Antibody design against a RelE/ParE family toxin

The target is a type II toxin-antitoxin system RelE/ParE family toxin from Synechococcus lacustris.

Target sequence (residues named without a prefix): MIDFAFHPEAQNEFKFSIDIYEEYEKSLGHKFAVEVFRTVERILMYPDAWPFINSSIRRCLLRRFPYGIIYAYNKQKEEIIVLAVMHLHRDPKYWVYRV

Starting antibody Fv (heavy chain H: and light chain L:, each numbered sequentially): VH: DVQLQESGPSLVKPSQTLSLTCSVTGDISEYDEYSWIRKFPGNRLEYMGYVFGDGHTDYNPSLKSRISITRDTSKNQYYLDLNSVTTEDTATYYCANDDLGYWGQGTLVTVSA VL: DIVLTQSPATLSVTPGNSVSLSCRASQSVSKELHWYQQKSHESPRLLIKYASTLQSGIPSRFSGSGSGTDFTLSINSVETEDFGMYFCQQDFMYPSTFGGGTKLEIK

A model of the two together, with the target as the first chain:
Amino acid sequence: MIDFAFHPEAQNEFKFSIDIYEEYEKSLGHKFAVEVFRTVERILMYPDAWPFINSSIRRCLLRRFPYGIIYAYNKQKEEIIVLAVMHLHRDPKYWVYRV
Amino acid sequence: DVQLQESGPSLVKPSQTLSLTCSVTGDISEYDEYSWIRKFPGNRLEYMGYVFGDGHTDYNPSLKSRISITRDTSKNQYYLDLNSVTTEDTATYYCANDDLGYWGQGTLVTVSA
Amino acid sequence: DIVLTQSPATLSVTPGNSVSLSCRASQSVSKELHWYQQKSHESPRLLIKYASTLQSGIPSRFSGSGSGTDFTLSINSVETEDFGMYFCQQDFMYPSTFGGGTKLEIK
């Protein structure tokens, strides 16, 4: 059973993005949140299926939103940590210190 | 509530570009998602791709070199361009919204010399 | 791509009887499996999302079950309006794919 957690700063990004989408349209923030958790489910089911973006960190793209889930998978401990809920137009290096 | 209607030519020659328009009326949001789906003779359905409200697109890899999905928000129209068509692209083409909950009526496009 | 295999290809039924339609995925799609009905000369109609969530306006005689690779659409007491094609769709892995369909026809 793979354990899963958000890095605190990734959790803050997630909450902030929900609020932004909800400001644009009622219930859009909810749709975003649901899709984030469905993406985490894809990661948990197939943790090795998603491309590396560096030597140890992978990215799984959200469907229908221009975001990616940045995560680290520790296979020996069966642990996944979400390092960022990242808009695809951002510089990907801002989460490097979160490892 | 959203209503969708596809329009465009019903006949296209091989090697040409198939261009279709999805016209949308009703309660329109800039963050709506619009998909194109086609149904081949023999009832096989293929998901072609989508455009999201911010212009982000994603395409079926089998079509990626030939497909473009775009939008004009000032007209509430969504466009499918499929390049270099062959007779195997003959199908009924649908646009759809809201996770395929709302579909247009479909438009049959025949590719023939 | 994830292949969805629907069986049977054709199902003949007398109105009033109940039926089950199968959709099998080549690998797990969790619960991201959706069911559509398409009658002649009509657009597809969404019946069920996420394996079991009945959509608004769809009669309660329709139900869905399953998770992972094996999914079932059930119609309790088929009515004459139910005849047509039924498709399953997964959108768990990209690209989204559809099954080949089951034709439900009058016996």

Every structure and binding outcome here comes from computation, not from experiment.

1. Would L:Ser28Asn + L:Phe92His be predicted to mature affinity? In the starting baseline, L:Ser28 makes a backbone hydrogen bond to target Tyr46. L:Phe92, in CDR-L3, lies against target Glu41, Arg42, Met45 and Tyr46, with a backbone hydrogen bond to Arg42. Result: No, predicted affinity erodes sharply. The antibody can no longer be placed reliably on the target. The smaller, more polar histidine may cover this patch poorly, though either substitution could be responsible.

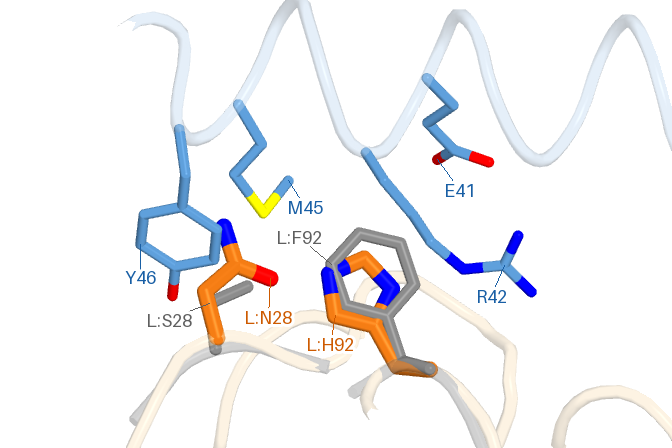
L:Ser28Asn + L:Phe92His beside target Glu41, Arg42, Met45 and Tyr46 in the earlier pose, with old side chains gray, new ones orange and target residues blue. In every panel, a dashed line is a polar contact in that particular model; the discussion ignores those that don't recur across predictions.

2. Would H:Ser29Pro + H:Glu33Gln be predicted to bind less well than the baseline? Both sit in CDR-H1, where H:Ser29 hydrogen-bonds to target Glu25 and H:Glu33 rests against target Arg64 in a salt bridge. Result: Yes, weaker binding is predicted. The proline makes no lasting contact, and the glutamine hydrogen-bonds to the Arg64 backbone. Losing a hydroxyl and a charge probably outweighs a new backbone hydrogen bond from L:Phe92 to target Arg63.

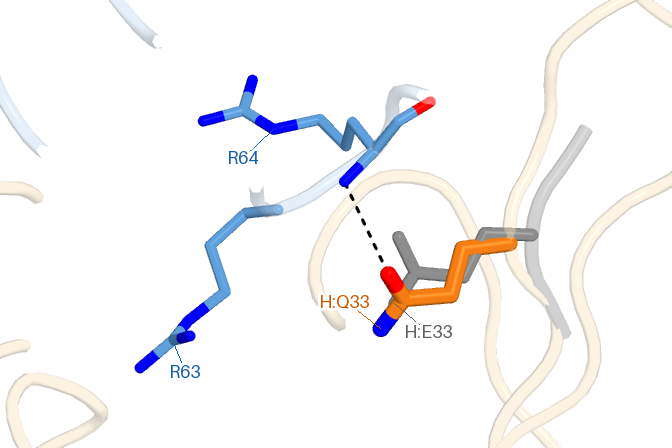
H:Glu33Gln with target Arg63 and Arg64, shown in the new pose.

3. Is H:Ser29Trp predicted to improve on the baseline? It replaces the serine bonded to target Glu25 and changes nothing else. Result: No, it is a large step backward in predicted binding. No dependable bound arrangement emerges, which suggests that this small polar site cannot accommodate an indole ring.

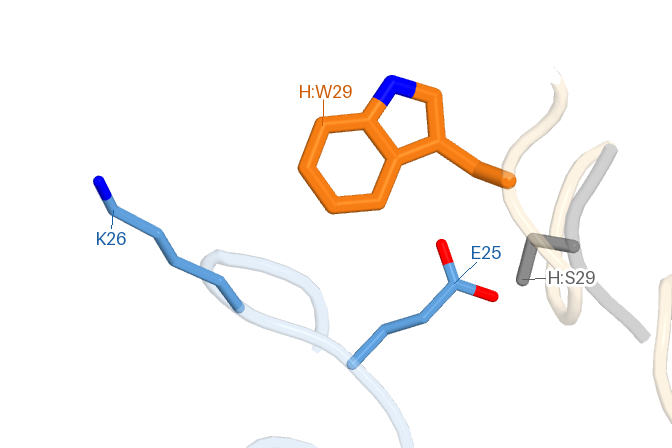
H:Ser29Trp with target Glu25 and Lys26.

4. Is H:Tyr31Trp expected to harm binding? This CDR-H1 tyrosine lies against target Tyr21, Tyr24 and Leu28. Result: No, it is predicted to be beneficial, and this design becomes the baseline. The tryptophan contacts target Tyr24, Glu25 and Leu28 and makes a backbone hydrogen bond to target Lys31, which also gains salt bridges from H:Asp32 and H:Asp99. Packing is lost between H:Asp54 and target Pro66, and between L:Tyr50 and target Arg38. The broader ring probably fits this largely hydrophobic helical surface better.

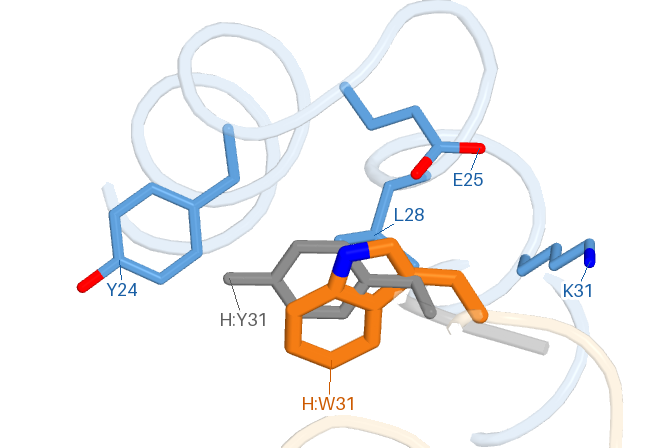
H:Tyr31Trp with target Tyr24, Glu25, Leu28 and Lys31, shown in the new pose.

5. How does predicted binding shift, if at all, with H:Asp99Arg + L:Ser28Ala + L:Phe92Arg? H:Asp99, in CDR-H3, forms salt bridges with target Lys31 and Arg64. L:Ser28 touches target Met45 and Tyr46, part of the patch under L:Phe92. Result: Predicted binding shifts steeply downward. The model finds no convincing complex. Charge repulsion is a plausible cause, since both new arginines would face positive target residues.

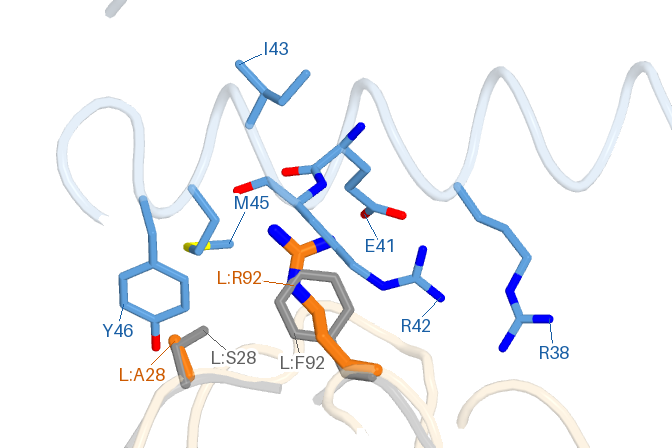
L:Ser28Ala + L:Phe92Arg near target Arg38, Glu41, Arg42, Met45 and Tyr46, shown in the earlier pose.

6. Would H:Ser29Ala + L:Asp91Phe be predicted to mature affinity? H:Ser29 bonds to target Glu25, while L:Asp91 holds target Arg38 through a salt bridge and a backbone hydrogen bond. Result: No, it erodes predicted affinity. The alanine only grazes Glu25, and the phenylalanine lies against target Arg63. L:Tyr50 picks up Arg38, but H:Trp31 and H:Asp99 lose their bonds to target Lys31. The added packing apparently does not repay the lost polar interactions.

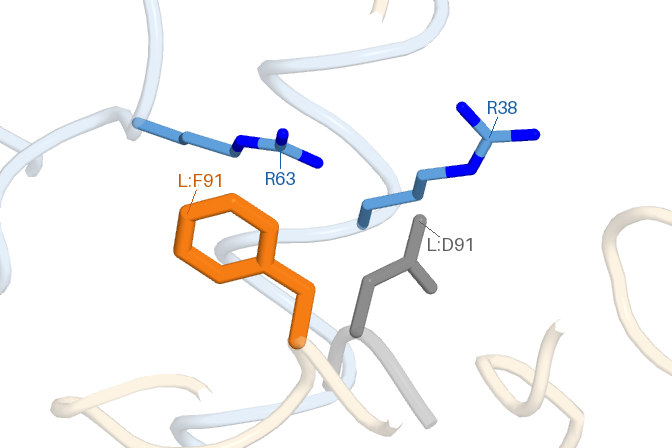
L:Asp91Phe with target Arg38 and Arg63.

7. Would L:Lys31Ser be expected to bind less well than the baseline? This CDR-L1 lysine has no persistent contact with the target. Result: No, comparable binding is expected, and the baseline stays. The serine makes no lasting contact either, which probably explains the tolerance. H:Tyr47, H:Tyr50 and H:Asp98 gain contacts with target Arg63, without evident benefit.

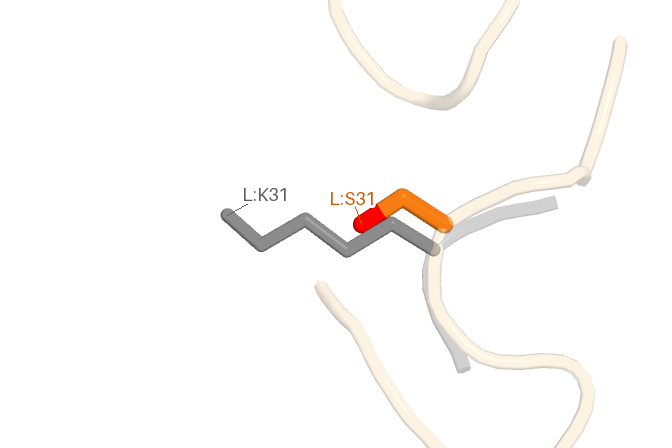
L:Lys31Ser, with no target residue near enough to draw.

8. Is H:Asp32Ser predicted to be an improvement? The aspartate, next to H:Trp31, forms a salt bridge with target Lys31. Result: No, predicted binding is roughly equal, and the substitution is not kept. The serine does not engage the target. H:Trp31 and H:Asp99 also release target Lys31, while H:Trp31 gains target Tyr21 and H:His56 gains target Pro66. The bonds to that lysine seem dispensable, perhaps because water competes well for them.

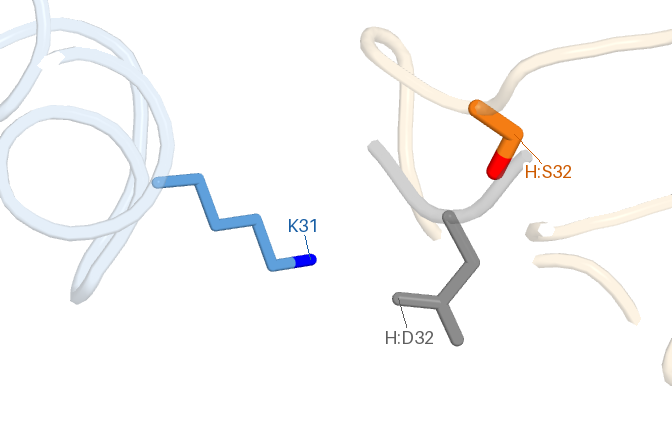
H:Asp32Ser with target Lys31.

9. Is H:Glu33Asp + L:Tyr50Glu likely to be harmful? H:Glu33 pairs with both target Arg63 and Arg64, and L:Tyr50, in CDR-L2, just brushes target Arg38. Result: Yes, it is predicted to harm binding. The shorter aspartate keeps Arg64 but not Arg63. L:Glu50 forms a salt bridge with Arg38 while L:Asp91 loses its own. The likely picture is lost reach at one site and a mere exchange of partners at the other.

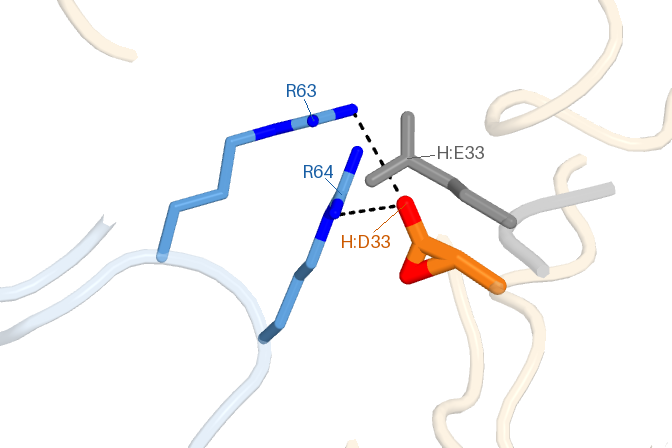
H:Glu33Asp with target Arg63 and Arg64.

10. Which way, if any, does predicted binding shift with H:Tyr50Gln? This CDR-H2 tyrosine lies along target Arg64 and hydrogen-bonds to its backbone. Result: Computed binding shifts far downward. The antibody has no well-defined position on the target. Glutamine can still form hydrogen bonds, so the ring probably matters, both as a flat face for the arginine and as a rigid support for the hydroxyl.

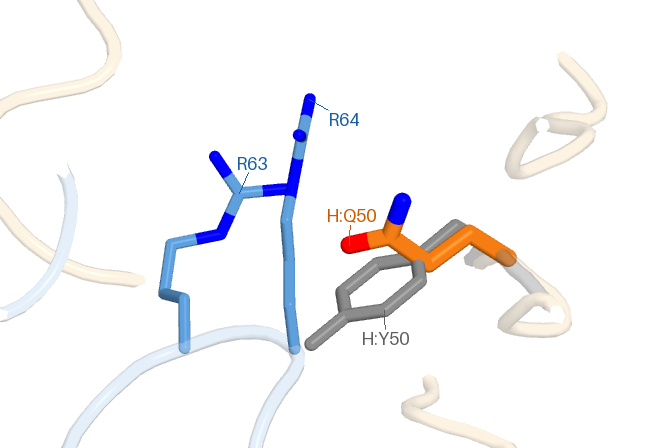
H:Tyr50Gln with target Arg63 and Arg64, shown in the earlier pose.

11. Would H:Ser29Ala + H:Phe52His + L:Ser28Thr be expected to mature affinity? H:Phe52, in CDR-H2, rests on target Arg64 and Phe65. H:Ser29 bonds to target Glu25, and L:Ser28 meets target Met45 and Tyr46. Result: No, modelled affinity erodes severely. The complex is too uncertain for contacts to be assigned. Histidine may be a poorer partner for Arg64 and Phe65, but its effect cannot be separated from the two serine substitutions.

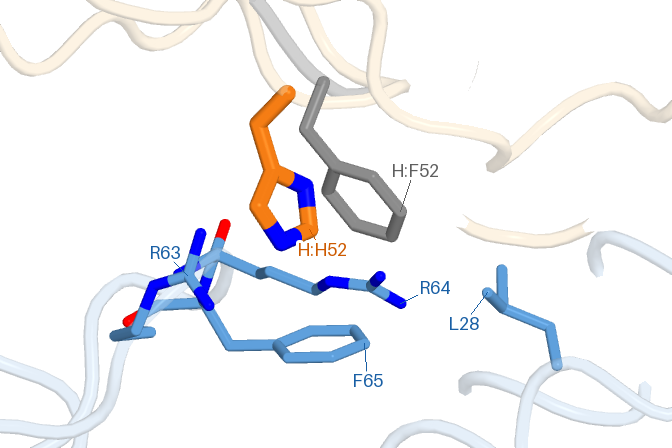
H:Phe52His with target Leu28, Arg63, Arg64 and Phe65, shown in the earlier pose.

12. Would weaker binding be expected from L:Phe92Ala + L:Met93Ile? L:Phe92 covers the patch around target Arg42 and Met45, and L:Met93 leans on target Tyr46 and Trp50. Result: Yes, much weaker binding is predicted. No trustworthy binding mode remains. Removing the ring and branching its flexible neighbour probably spoils the hydrophobic fit of CDR-L3.

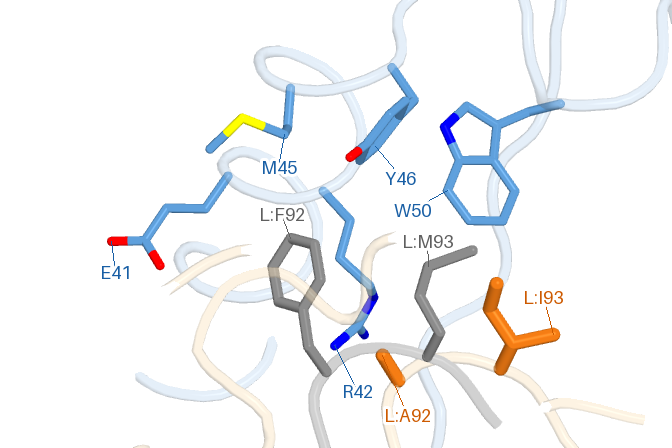
L:Phe92Ala + L:Met93Ile with target Glu41, Arg42, Met45, Tyr46 and Trp50.

13. Is H:Phe52Met + H:Asp99Ile + L:Phe92Leu predicted to improve on the baseline? H:Phe52 contacts target Arg64 and Phe65, H:Asp99 pairs with target Lys31 and Arg64, and L:Phe92 covers the target's Met45 patch. Result: No, the prediction is a large step backward. The model cannot settle on a complex. All three replacements are hydrophobic, which suggests that hydrophobicity alone cannot stand in for ring shape or charge.

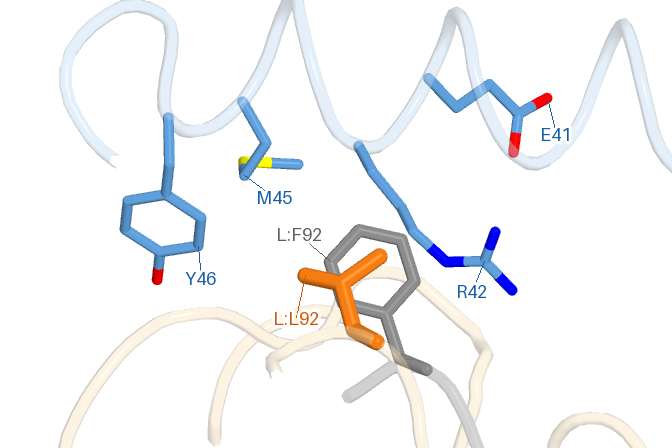
L:Phe92Leu with target Glu41, Arg42, Met45 and Tyr46.

14. Is H:Ile28Ser + H:Asp54Glu + L:Tyr94Pro expected to harm binding? Neither heavy-chain residue has a stable target contact, and L:Tyr94, in CDR-L3, only skims target Arg63. Result: No, it is predicted to be beneficial, and all three substitutions enter the baseline. The proline sits against target Trp50, while the new heavy-chain residues stay unengaged. H:Trp31, H:His56 and L:Tyr50 gain packing with target Tyr21, Pro66 and Arg38, respectively, although some bonds to target Lys31 and Arg38 go. Proline rings stack well on aromatic faces, a plausible contribution that this design does not isolate.

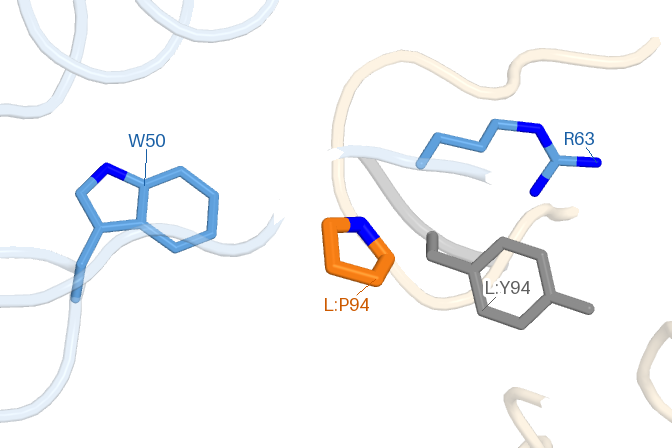
L:Tyr94Pro with target Trp50 and Arg63.

15. How does computed binding shift, if at all, with L:Lys31Ser on this baseline? The lysine still has no regular partner on the target. Result: Predicted binding does not shift appreciably, and the lysine stays. The serine adds no contact, again suggesting that this side chain contributes little.

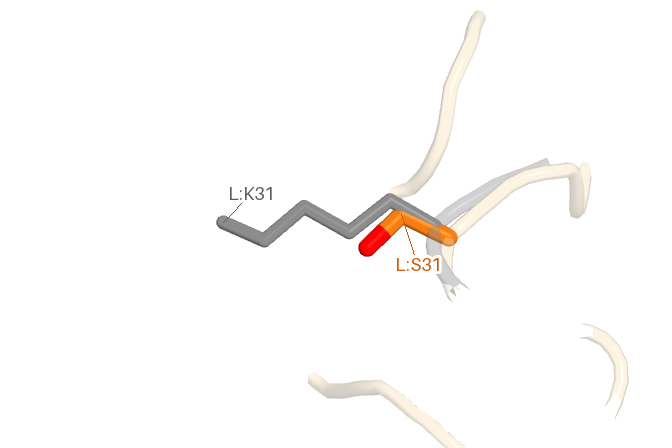
L:Lys31Ser, with the target too distant to be drawn.

16. Would H:Asp99Gly + L:Phe92Ile be predicted to be affinity-maturing? H:Asp99 bridges target Lys31 and Arg64, and L:Phe92 spans target Glu41, Arg42, Met45 and Tyr46. Result: No, predicted affinity erodes greatly. The glycine loses the salt bridges, and the isoleucine reaches only Arg42. Nearby, L:Ser30 loses its hydrogen bond to Glu41 and L:Glu32 its salt bridge with target Arg38, while H:His56 leaves Arg64. Both chains appear to loosen their hold, so either substitution or both may be responsible.

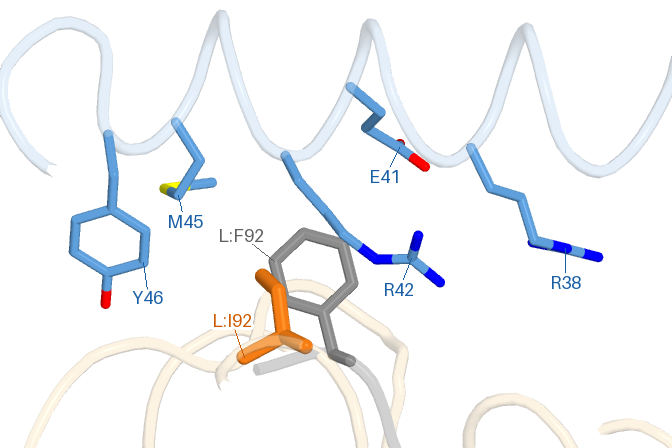
L:Phe92Ile with target Arg38, Glu41, Arg42, Met45 and Tyr46.

17. Would H:Glu30Ile + H:Asp98Thr be expected to bind less well than the baseline? H:Glu30, in CDR-H1, has no consistent target contact, while H:Asp98, in CDR-H3, forms a salt bridge with target Arg63. Result: No, better binding is expected, and this design becomes the baseline. Neither new residue holds the target, but H:Trp31 and H:Asp32 regain their bonds to target Lys31. Those bonds seem dispensable in design 8, so the contacts do not readily explain the gain.

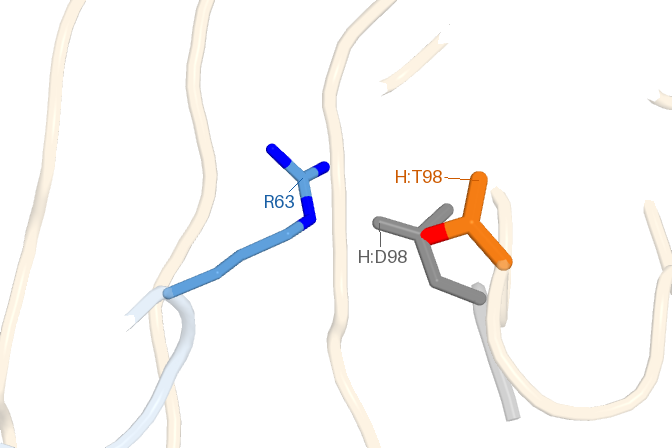
H:Asp98Thr with target Arg63.

Design 17 is the best overall, with a confidently modelled interface and far better predicted binding than the start. It carries H:Ile28Ser + H:Glu30Ile + H:Tyr31Trp + H:Asp54Glu + H:Asp98Thr + L:Tyr94Pro.

Final sequence: VH: DVQLQESGPSLVKPSQTLSLTCSVTGDSSIWDEYSWIRKFPGNRLEYMGYVFGEGHTDYNPSLKSRISITRDTSKNQYYLDLNSVTTEDTATYYCANTDLGYWGQGTLVTVSA VL: DIVLTQSPATLSVTPGNSVSLSCRASQSVSKELHWYQQKSHESPRLLIKYASTLQSGIPSRFSGSGSGTDFTLSINSVETEDFGMYFCQQDFMPPSTFGGGTKLEIK

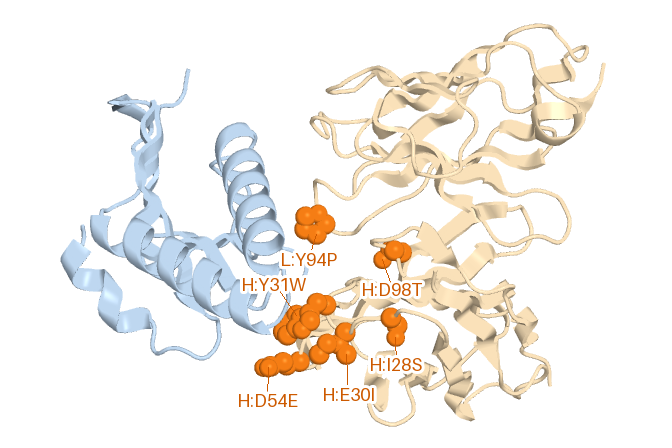
The whole final complex, with the target pale blue, the binder pale orange and side chains that differ from the start as orange spheres.

The predictions favor aromatic side chains on three target patches. The surface formed by target Tyr21, Tyr24 and Leu28 prefers H:Trp31 to tyrosine, the only gain traced to a single substitution. The target loop from Arg63 to Pro66 takes the rings of H:Tyr50, H:Phe52 and H:His56, with the clearest evidence for H:Tyr50. The patch from target Glu41 to Trp50 takes L:Phe92, supported by the nonpolar L:Met93 and L:Pro94. Every design that replaces L:Phe92 is predicted to bind far worse, although none changes it alone.

Around these rings, the predictions favor acids facing the target's basic residues: H:Glu33, long enough to reach both Arg63 and Arg64, and H:Asp99 between Lys31 and Arg64. L:Glu32 similarly faces target Arg38 and Arg42, though it is untested. Small polar residues appear to suit the sites of H:Ser29 and L:Ser28.

The predictions argue against bulk in place of H:Ser29, against trading the central rings for smaller or aliphatic side chains, and against positive charges facing the target's arginines. Salt bridges alone are a poor guide, since designs lacking the one from H:Asp32 or H:Asp98 lose no predicted binding.